User: How can a nanobody grip a site made of exposed strands and their flanking loops, where greasy side chains need covering and backbone groups need hydrogen-bond partners? The target is a DUF2171 domain-containing protein from Microvirga aerilata.

Target: MHQLQDIHPNMDVFSSDNRRVGVVSQVMGSILLLNCETGNHLPTAIPLAWVVEVDGLVRLAKSGASLHWLTS

Starting nanobody: EVQLQASGGGFVQPGGSLRLSCAASGSLSGVYFVGWFRQAPGKEREFVSAISNDPSGASYYADSVKGRFTISRDNSKNTVYLQMNSLRAEDTATYYCAPIKPFGEGNRDNYWGQGTQVTVSS

Computed backbone of the complex, before any changes:
């Protein structure tokens, strides 16, 4: 497991099946705040526990299909 | 559905102070945080600060504003404040406040509102 303290603003965030879902805005306690790149939508809070990999990017345990709300 | 309105921007000299207000109309039920964001011309919108809606009132700040900005909440007025001290030219931006909601809670129906302009110049 990669260290969650290595999550920084503007890192790319990917689904488990490698779909780009947005960028990190801020980590706040147990919450990861995401900025979605599509549309003029407000940032979305997801559980930090969904993160399974941090290596210059953030990868989530959820597939792109389950996260399609973040990309629309 | 909650509506958040930012206000209190203006022109200020470097080293000066301003207090921004984010007034909520409607219920903050289901809102995790009220957050402040800013966007300077030609730059991407960035996180500034957020305060938890739960009783702890836990507060978070971007590194660039820590020690200079303070977020607070007055529940009797349903308003969140951003006290900005020791302002610098780099703080010049349009400031927005927004509800931060959990994934899937109608996030696709929420758009950025109008912001309030803060200009720091001599």
């Amino acid at each position: 497991m990669h260290q969650l303290q290595d999550i920084h603003p503007n890192m790319d965030v990917f689904s488990s099946d490698n779909r780009r879902v947005g960028v990190v805005s801020q980590v706040m306690g147990s919450i990861l705040l995401l900025n979605c790149e599509t549309g003029n939508h407000l940032p979305t809070a997801i559980p930090l526990a969904w993160v399974v990999e941090v290596d210059g990017l953030v990868r989530l345990a959820k597939s792109g299909a389950s996260l399609h709300w973040l990309t629309s | 559905e909650v509506q958040l309105q930012a206000s209190g921007g203006g022109f200020v000299q470097p080293g000066g102070s301003l207090r921004l207000s984010c007034a909520a109309s409607g219920s903050l039920s289901g809102v995790y945080f009220v957050g402040w964001f800013r966007q300077a011309p030609g730059k991407e919108r960035e996180f500034v600060s957020a305060i938890s809606n739960d009783p702890s009132g836990a507060s978070y700040y971007a590194d660039s504003v820590k020690g200079r900005f303070t977020i607070s909440r007055d529940n009797s007025k349903n308003t969140v404040y951003l006290q900005m001290n020791s302002l610098r030219a780099e703080d010049t931006a349009t400031y927005y406040c927004a509800p931060i909601k959990p994934f899937g809670e109608g996030n696709r129906d929420n758009y950025w509102g109008q912001g309030t302009q803060v200009t720091v110049s001599s």

Advisor: It has to match both shape and polarity. All structures and effects here come from computed models and their interface scores, with no experimental backing. Numbering runs sequentially along each chain, without an antibody scheme. Mutations are always in the binder, and each mutant is compared with the parent, the best design so far.

User: What does P102->F + N107->T + R108->Y + N110->Y do? In CDR3, P102 grazes target T44 and A45, N107 meets target T44, R108 target H41 and W69, and N110 target L42.

Advisor: The score is essentially unchanged, so the parent stays. F102 lies against target I31, A45, I46 and P47, but T107 and Y108 disengage, and Y110 lacks the backbone hydrogen bond to target L42. Gains and losses may cancel.

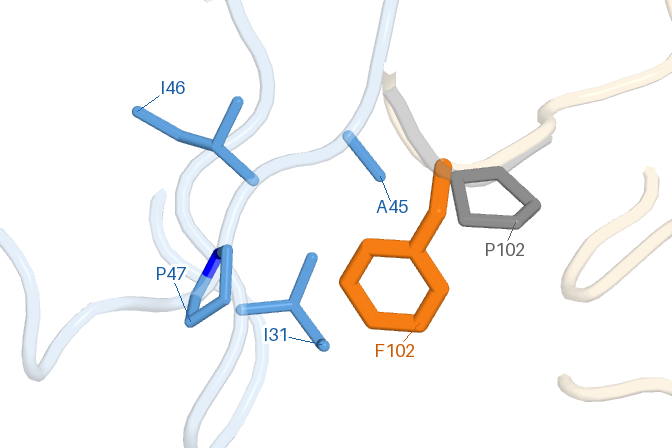
P102->F is shown with the old side chain gray, the new one orange, and target I31, A45, I46 and P47 blue. Dashes in these pictures mark polar contacts in a single prediction; the text counts only contacts that most of the models share.

User: And N107->R + Y111->V? N107 rests on target T44, while Y111 covers target N40 and hydrogen-bonds to target H41.

Advisor: The calculation has no real preference. R107 reaches target W69, perhaps offsetting the smaller V111, which keeps only target N40.

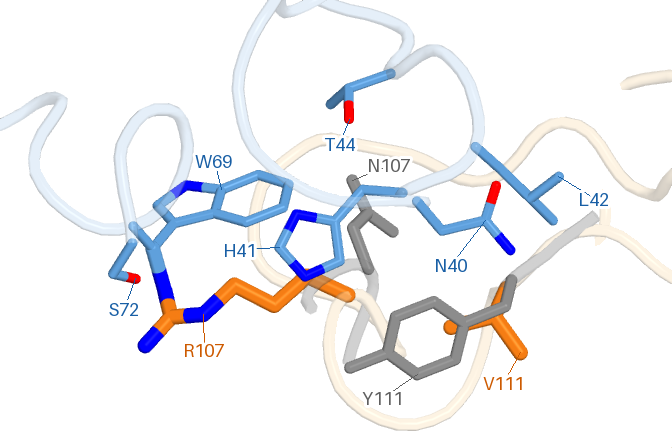
N107->R + Y111->V appears beside target N40, H41, T44 and W69.

User: What about F33->M + N110->G? F33, in CDR1, covers target M28 and I31, and N110 touches target L42 and pairs with its backbone.

Advisor: Predicted binding stays about level. M33 keeps only target M28. G110 retains the backbone bond, suggesting that this side chain is dispensable.

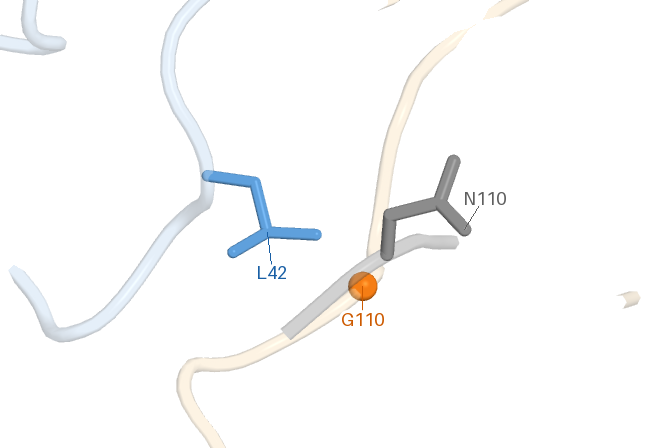
N110->G is shown with target L42.

User: How does Y32->W + I100->L + N107->E + Y111->R fare? Y32 contacts target I31 and A45, I100 target L33, N107 target T44, and Y111 target N40 and H41.

Advisor: It roughly ties with the parent by the score. W32 keeps the same partners and L100 adds target P43, while E107 and R111 largely let go. The preserved hydrophobic cover may be enough.

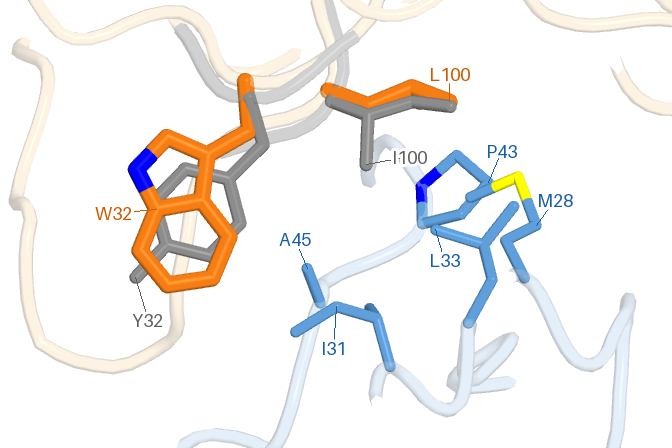
I100->L + Y32->W appears among target I31, L33, P43 and A45.

User: Consider Y32->D + N110->E, where tyrosine touches target I31 and A45, and asparagine target L42.

Advisor: Little changes in the score. D32 makes no lasting contact, while E110 keeps both packing and backbone pairing with target L42. The ring at binder position 32 seems to contribute little.

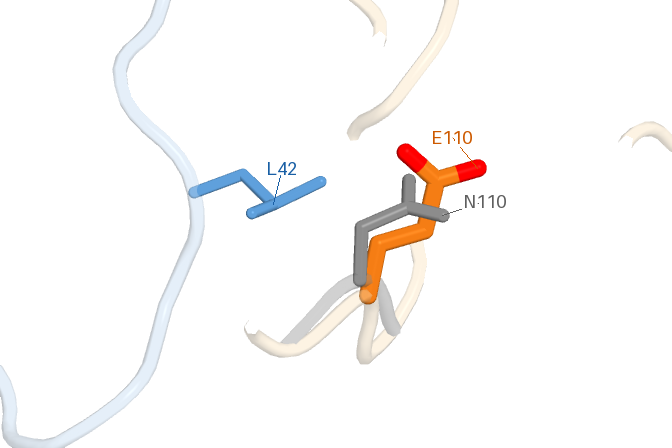
N110->E is drawn beside target L42.

User: What of F33->N + I100->L + F103->T? F33 covers target M28 and I31, and I100 target L33. F103 nestles among target T44, I46, W50, L67, W69 and L70, pairing its backbone with target A45.

Advisor: This mutant is predicted to bind far worse. No reliable pose emerges, so its contacts are unknown. Swapping two aromatics for small polar residues plausibly removes too much hydrophobic surface.

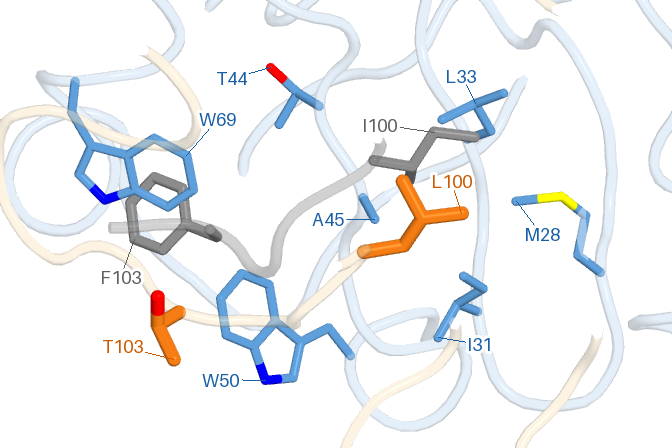
F103->T + I100->L is shown with target L33, T44, A45, W50 and W69.

User: And F103->Y + Y111->S, changing that same phenylalanine and the ring over target N40 and H41?

Advisor: The calculation rates it about even, so the starting design remains the parent. Y103 keeps target L67, W69 and L70 and adds hydrogen bonds to target T44 and S66. These may compensate for S111 making scant contact and binder N110 losing its backbone bond.

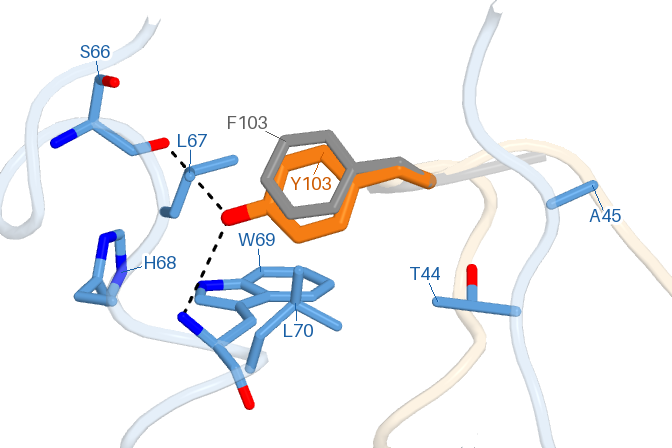
F103->Y appears with target T44, A45, S66, L67, W69 and L70.

User: What happens with Y32->L + K101->Y? Y32 lies on target I31 and A45, and K101 pairs backbones with target A45.

Advisor: The pair is predicted to strengthen binding and becomes the parent. L32 only brushes the old partners, and Y101 keeps the same backbone bond, so the contacts do not explain the gain.

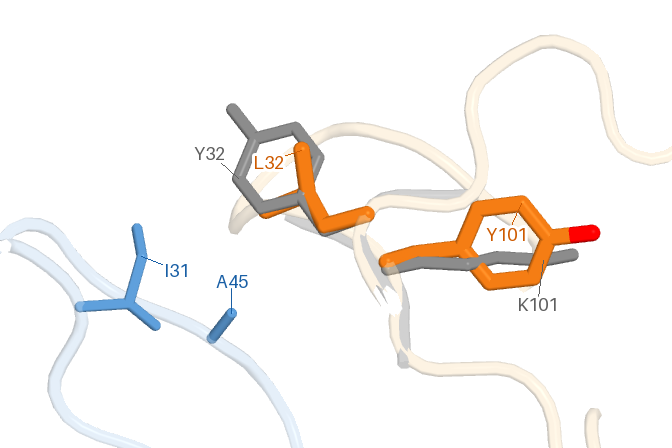
Y32->L + K101->Y is drawn near target I31 and A45.

User: How about F33->L + F103->K + E105->Y + G106->P? F33 covers target M28 and I31, F103 occupies the patch around target I46 and W69, and the others have no stable partners.

Advisor: It is superior by the score, and all four mutations carry forward. Binder L33 keeps target M28. K103 lies along target I46 and L67, its backbone now bonding to target W69 as well as A45. Binder L32 and P102 also reach target W69, and P102 meets target T71. Lysine's methylenes can supply greasy contact, and Y105 and P106, still unengaged, may shape the loop, but no mutation can be credited alone.

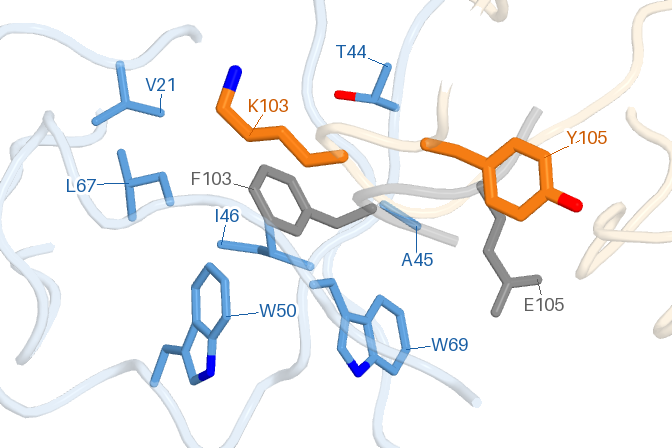
F103->K + E105->Y is shown with target A45, I46, L67 and W69.

User: Take L33->I + I100->G + Y101->F. The old residues meet target M28, target L33 and the backbone of target A45, respectively.

Advisor: The calculation strongly disfavors it and finds no dependable pose. Glycine removes the side chain covering target L33 and loosens the loop, a plausible cause, though branching at binder position 33 could also matter.

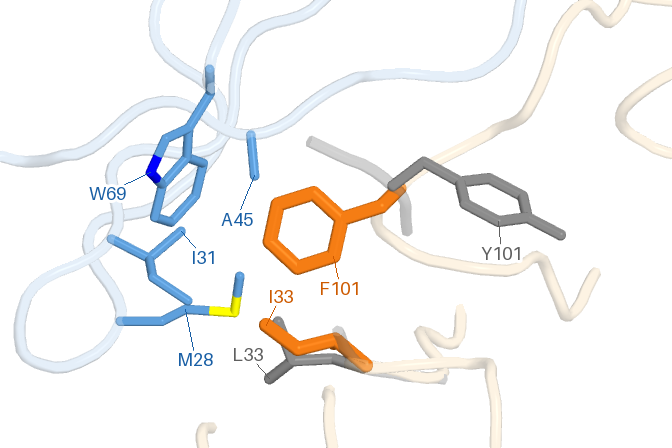
Y101->F + L33->I is laid onto the parent's pose beside target M28, I31, A45 and W69.

User: What does L33->F + G104->L + D109->Q + Y111->M give? Binder L33 touches target M28, G104 skims target H68, D109 is unengaged, and Y111 holds target N40 and H41.

Advisor: It is predicted to bind worse. F33 regains target I31 and L104 finds target W50, but M111 lacks the hydrogen bond to target H41. Binder L32 and P102 both leave target W69, which may outweigh the additions.

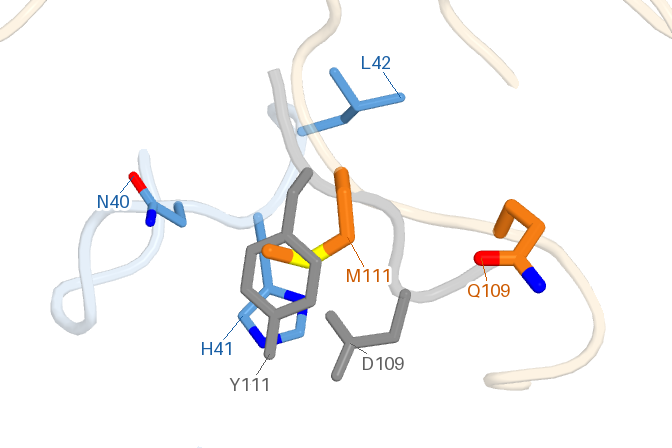
Y111->M + D109->Q appears beside target N40, H41 and L42.

User: And L32->V + L33->I + A50->T + G104->D? The leucines contact target W69 and M28, respectively. A50, in CDR2, grazes target M28, and G104 target H68.

Advisor: By the score it is greatly inferior. V32 switches to target I31, I33 and T50 touch target M28, and D104 hardly reaches target W69. Binder K103 loses target L67 and its bond to target W69, suggesting that CDR3 is partly unseated.

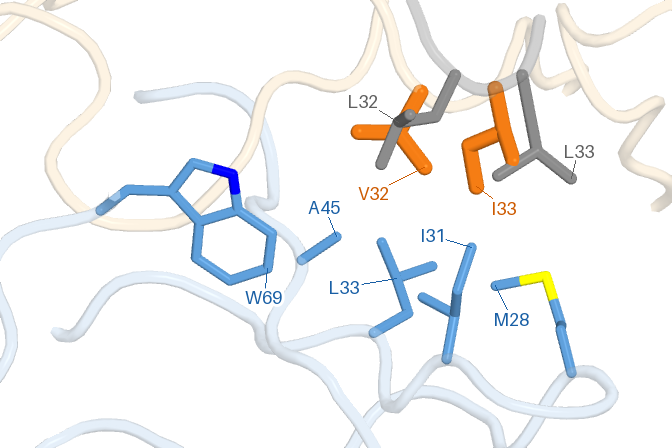
L33->I + L32->V is drawn with target M28, I31 and W69.

User: What about P99->E + K103->L? P99 sits on target L42, while K103 touches target I46 and L67 and pairs with target A45 and W69.

Advisor: These mutations are predicted to weaken binding. E99 still meets target L42, and L103 adds target T44 but loses the backbone bond to target W69. That loss, or giving up proline's rigidity, may be responsible.

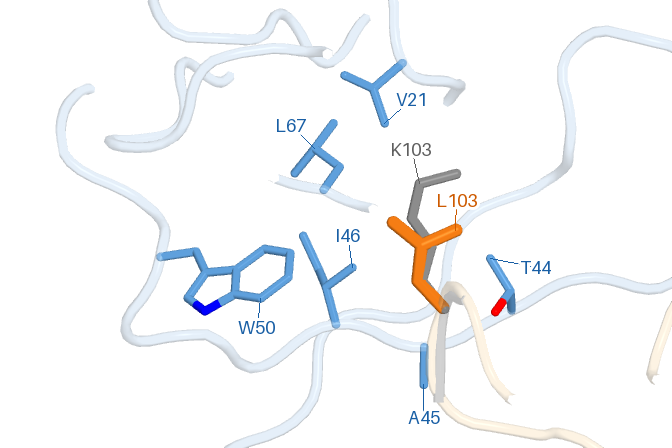
K103->L is shown among target T44, A45, I46 and L67.

User: How does L33->F + I100->V + Y101->T + Y111->W compare? In order, the old residues contact target M28, target L33, target A45, and target N40 and H41.

Advisor: Predicted binding is much worse. All four keep their partners and F33 adds target I31, although binder A98 leaves target L42. The contacts hardly account for so large a drop.

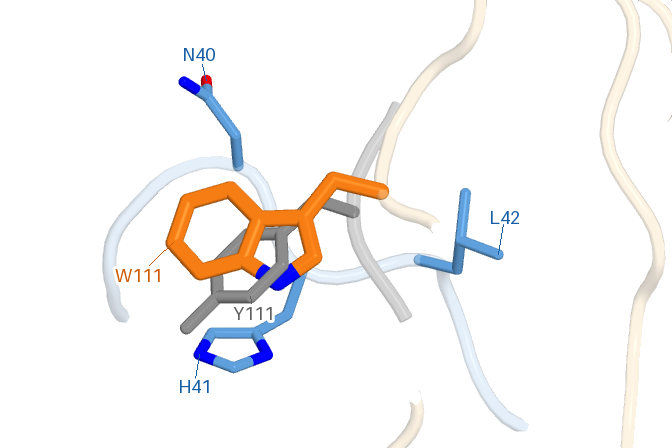
Y111->W appears with target N40, H41 and L42.

User: Consider A98->M + K103->N. A98 touches target L42, and K103 spans target A45, I46, L67 and W69.

Advisor: This mutant is heavily disfavored by the calculation. The pose shifts, M98 scarcely reaches target L42, and binder P99 loses it. N103 touches target W69 without the backbone bond and gives up target I46 and L67. Methionine may be too bulky here, or asparagine too short and polar.

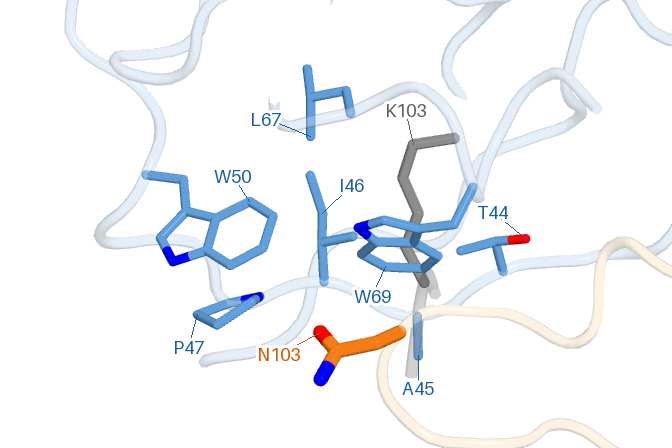
K103->N is drawn near target A45, I46, L67 and W69.

User: What of L33->V + P102->I + G104->R + Y111->R? Binder L33 meets target M28, P102 target W69 and T71, and Y111 target N40 and H41, while G104 skims target H68.

Advisor: It is predicted to bind far worse. In a shifted pose, V33 meets target I31 and A45, I102 target P47, and R104 target W69, while R111 detaches. Framework F37 and F47 lose target L33 and Q26, respectively, so the new contacts probably come at the expense of the overall fit.

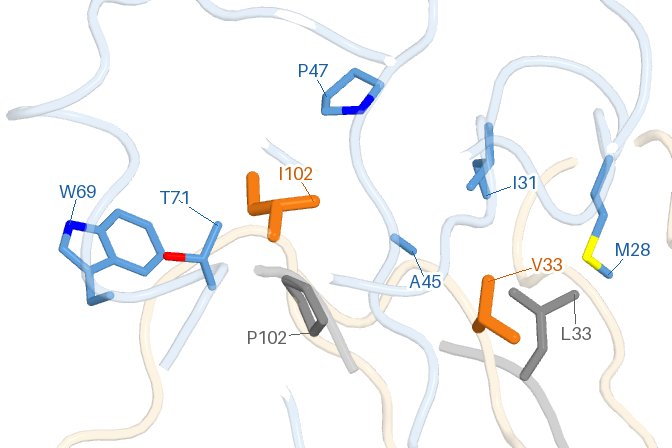
P102->I + L33->V is shown with target M28, I31, A45, P47, W69 and T71.

User: And N107->T + D109->Y + N110->I? In this parent, only N110 of the three has a steady partner, target L42.

Advisor: The calculation favors it, making it the parent. Y109 now lies on target L42, I110 keeps the backbone pairing there, and T107 stays free. Covering an exposed leucine with a ring may explain the gain, even though binder Y111 loses its hydrogen bond to target H41.

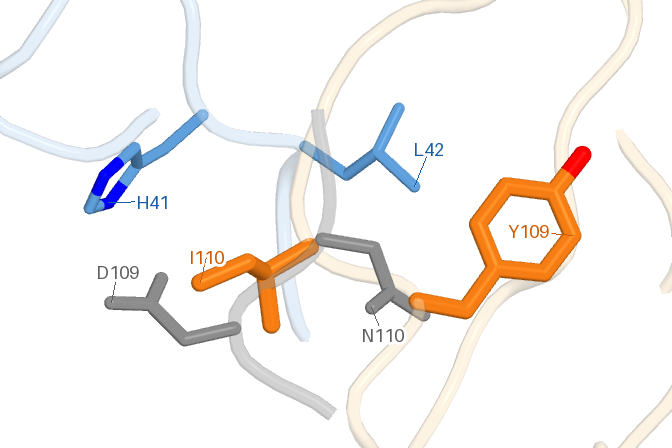
N110->I + D109->Y appears beside target H41 and L42.

User: What happens with K103->A + I110->A? K103 holds target A45, I46, L67 and W69, and I110 pairs with target L42.

Advisor: Binding is predicted to weaken sharply, so the parent stays. A110 keeps its backbone bond and touches target L42. A103 contacts target I46 and W69 but loses target L67 and the W69 backbone bond, and binder L32 and P102 also leave that tryptophan. This points toward the lysine's removal without isolating it.

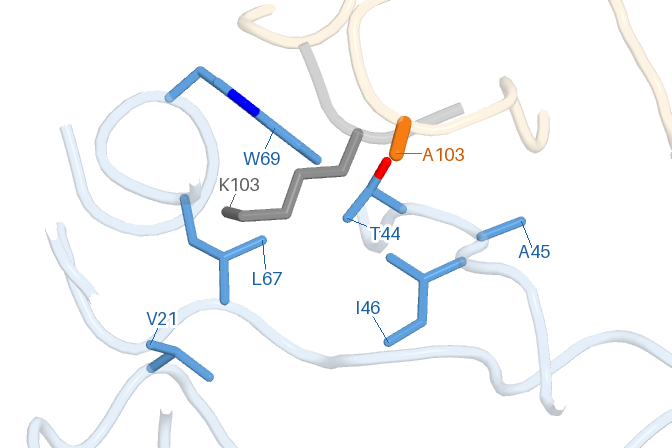
K103->A is drawn with target A45, I46, L67 and W69.

User: Which design is best overall?

Advisor: The one carrying Y32->L + F33->L + K101->Y + F103->K + E105->Y + G106->P + N107->T + D109->Y + N110->I, which is predicted to bind far better than the start, with a confidently modelled interface.

Final nanobody: EVQLQASGGGFVQPGGSLRLSCAASGSLSGVLLVGWFRQAPGKEREFVSAISNDPSGASYYADSVKGRFTISRDNSKNTVYLQMNSLRAEDTATYYCAPIYPKGYPTRYIYWGQGTQVTVSS

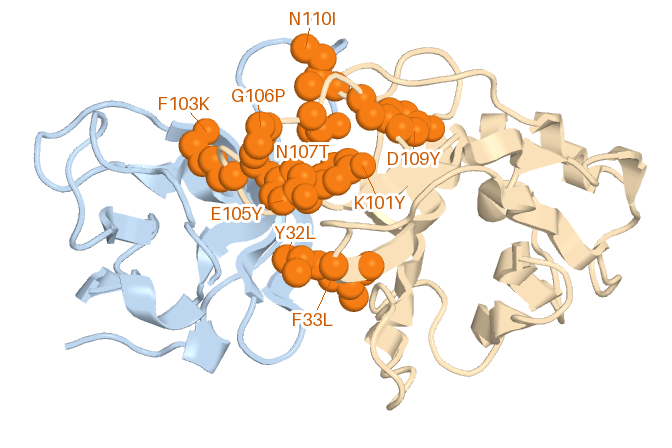
The whole complex shows the target in pale blue, the binder in pale orange, and the mutated side chains as orange spheres.

User: What does this target want from a binder?

Advisor: The predictions favor backbone pairing surrounded by hydrophobic cover. Binder Y101 and K103 pair with target A45, K103 also with target W69, I110 with target L42, and W112 with target N40. Framework aromatics F37, F47 and Y60, with binder L33 and I100, cover the face around target M28 and L33. Small A98, P99 and aromatic Y109 surround target L42, while L32 and P102 meet target W69. Binder position 103 seems to need a long or aromatic side chain, with lysine in the best design, whereas positions 107 and 110 accept varied chemistry.

The calculation disfavors mutants with short residues at binder position 103, beta-branched ones at 33, smaller ones at 100 or a bulky one at 98, and often those that pull away from target W69. Because every mutant combines mutations, these preferences for individual positions remain inferences.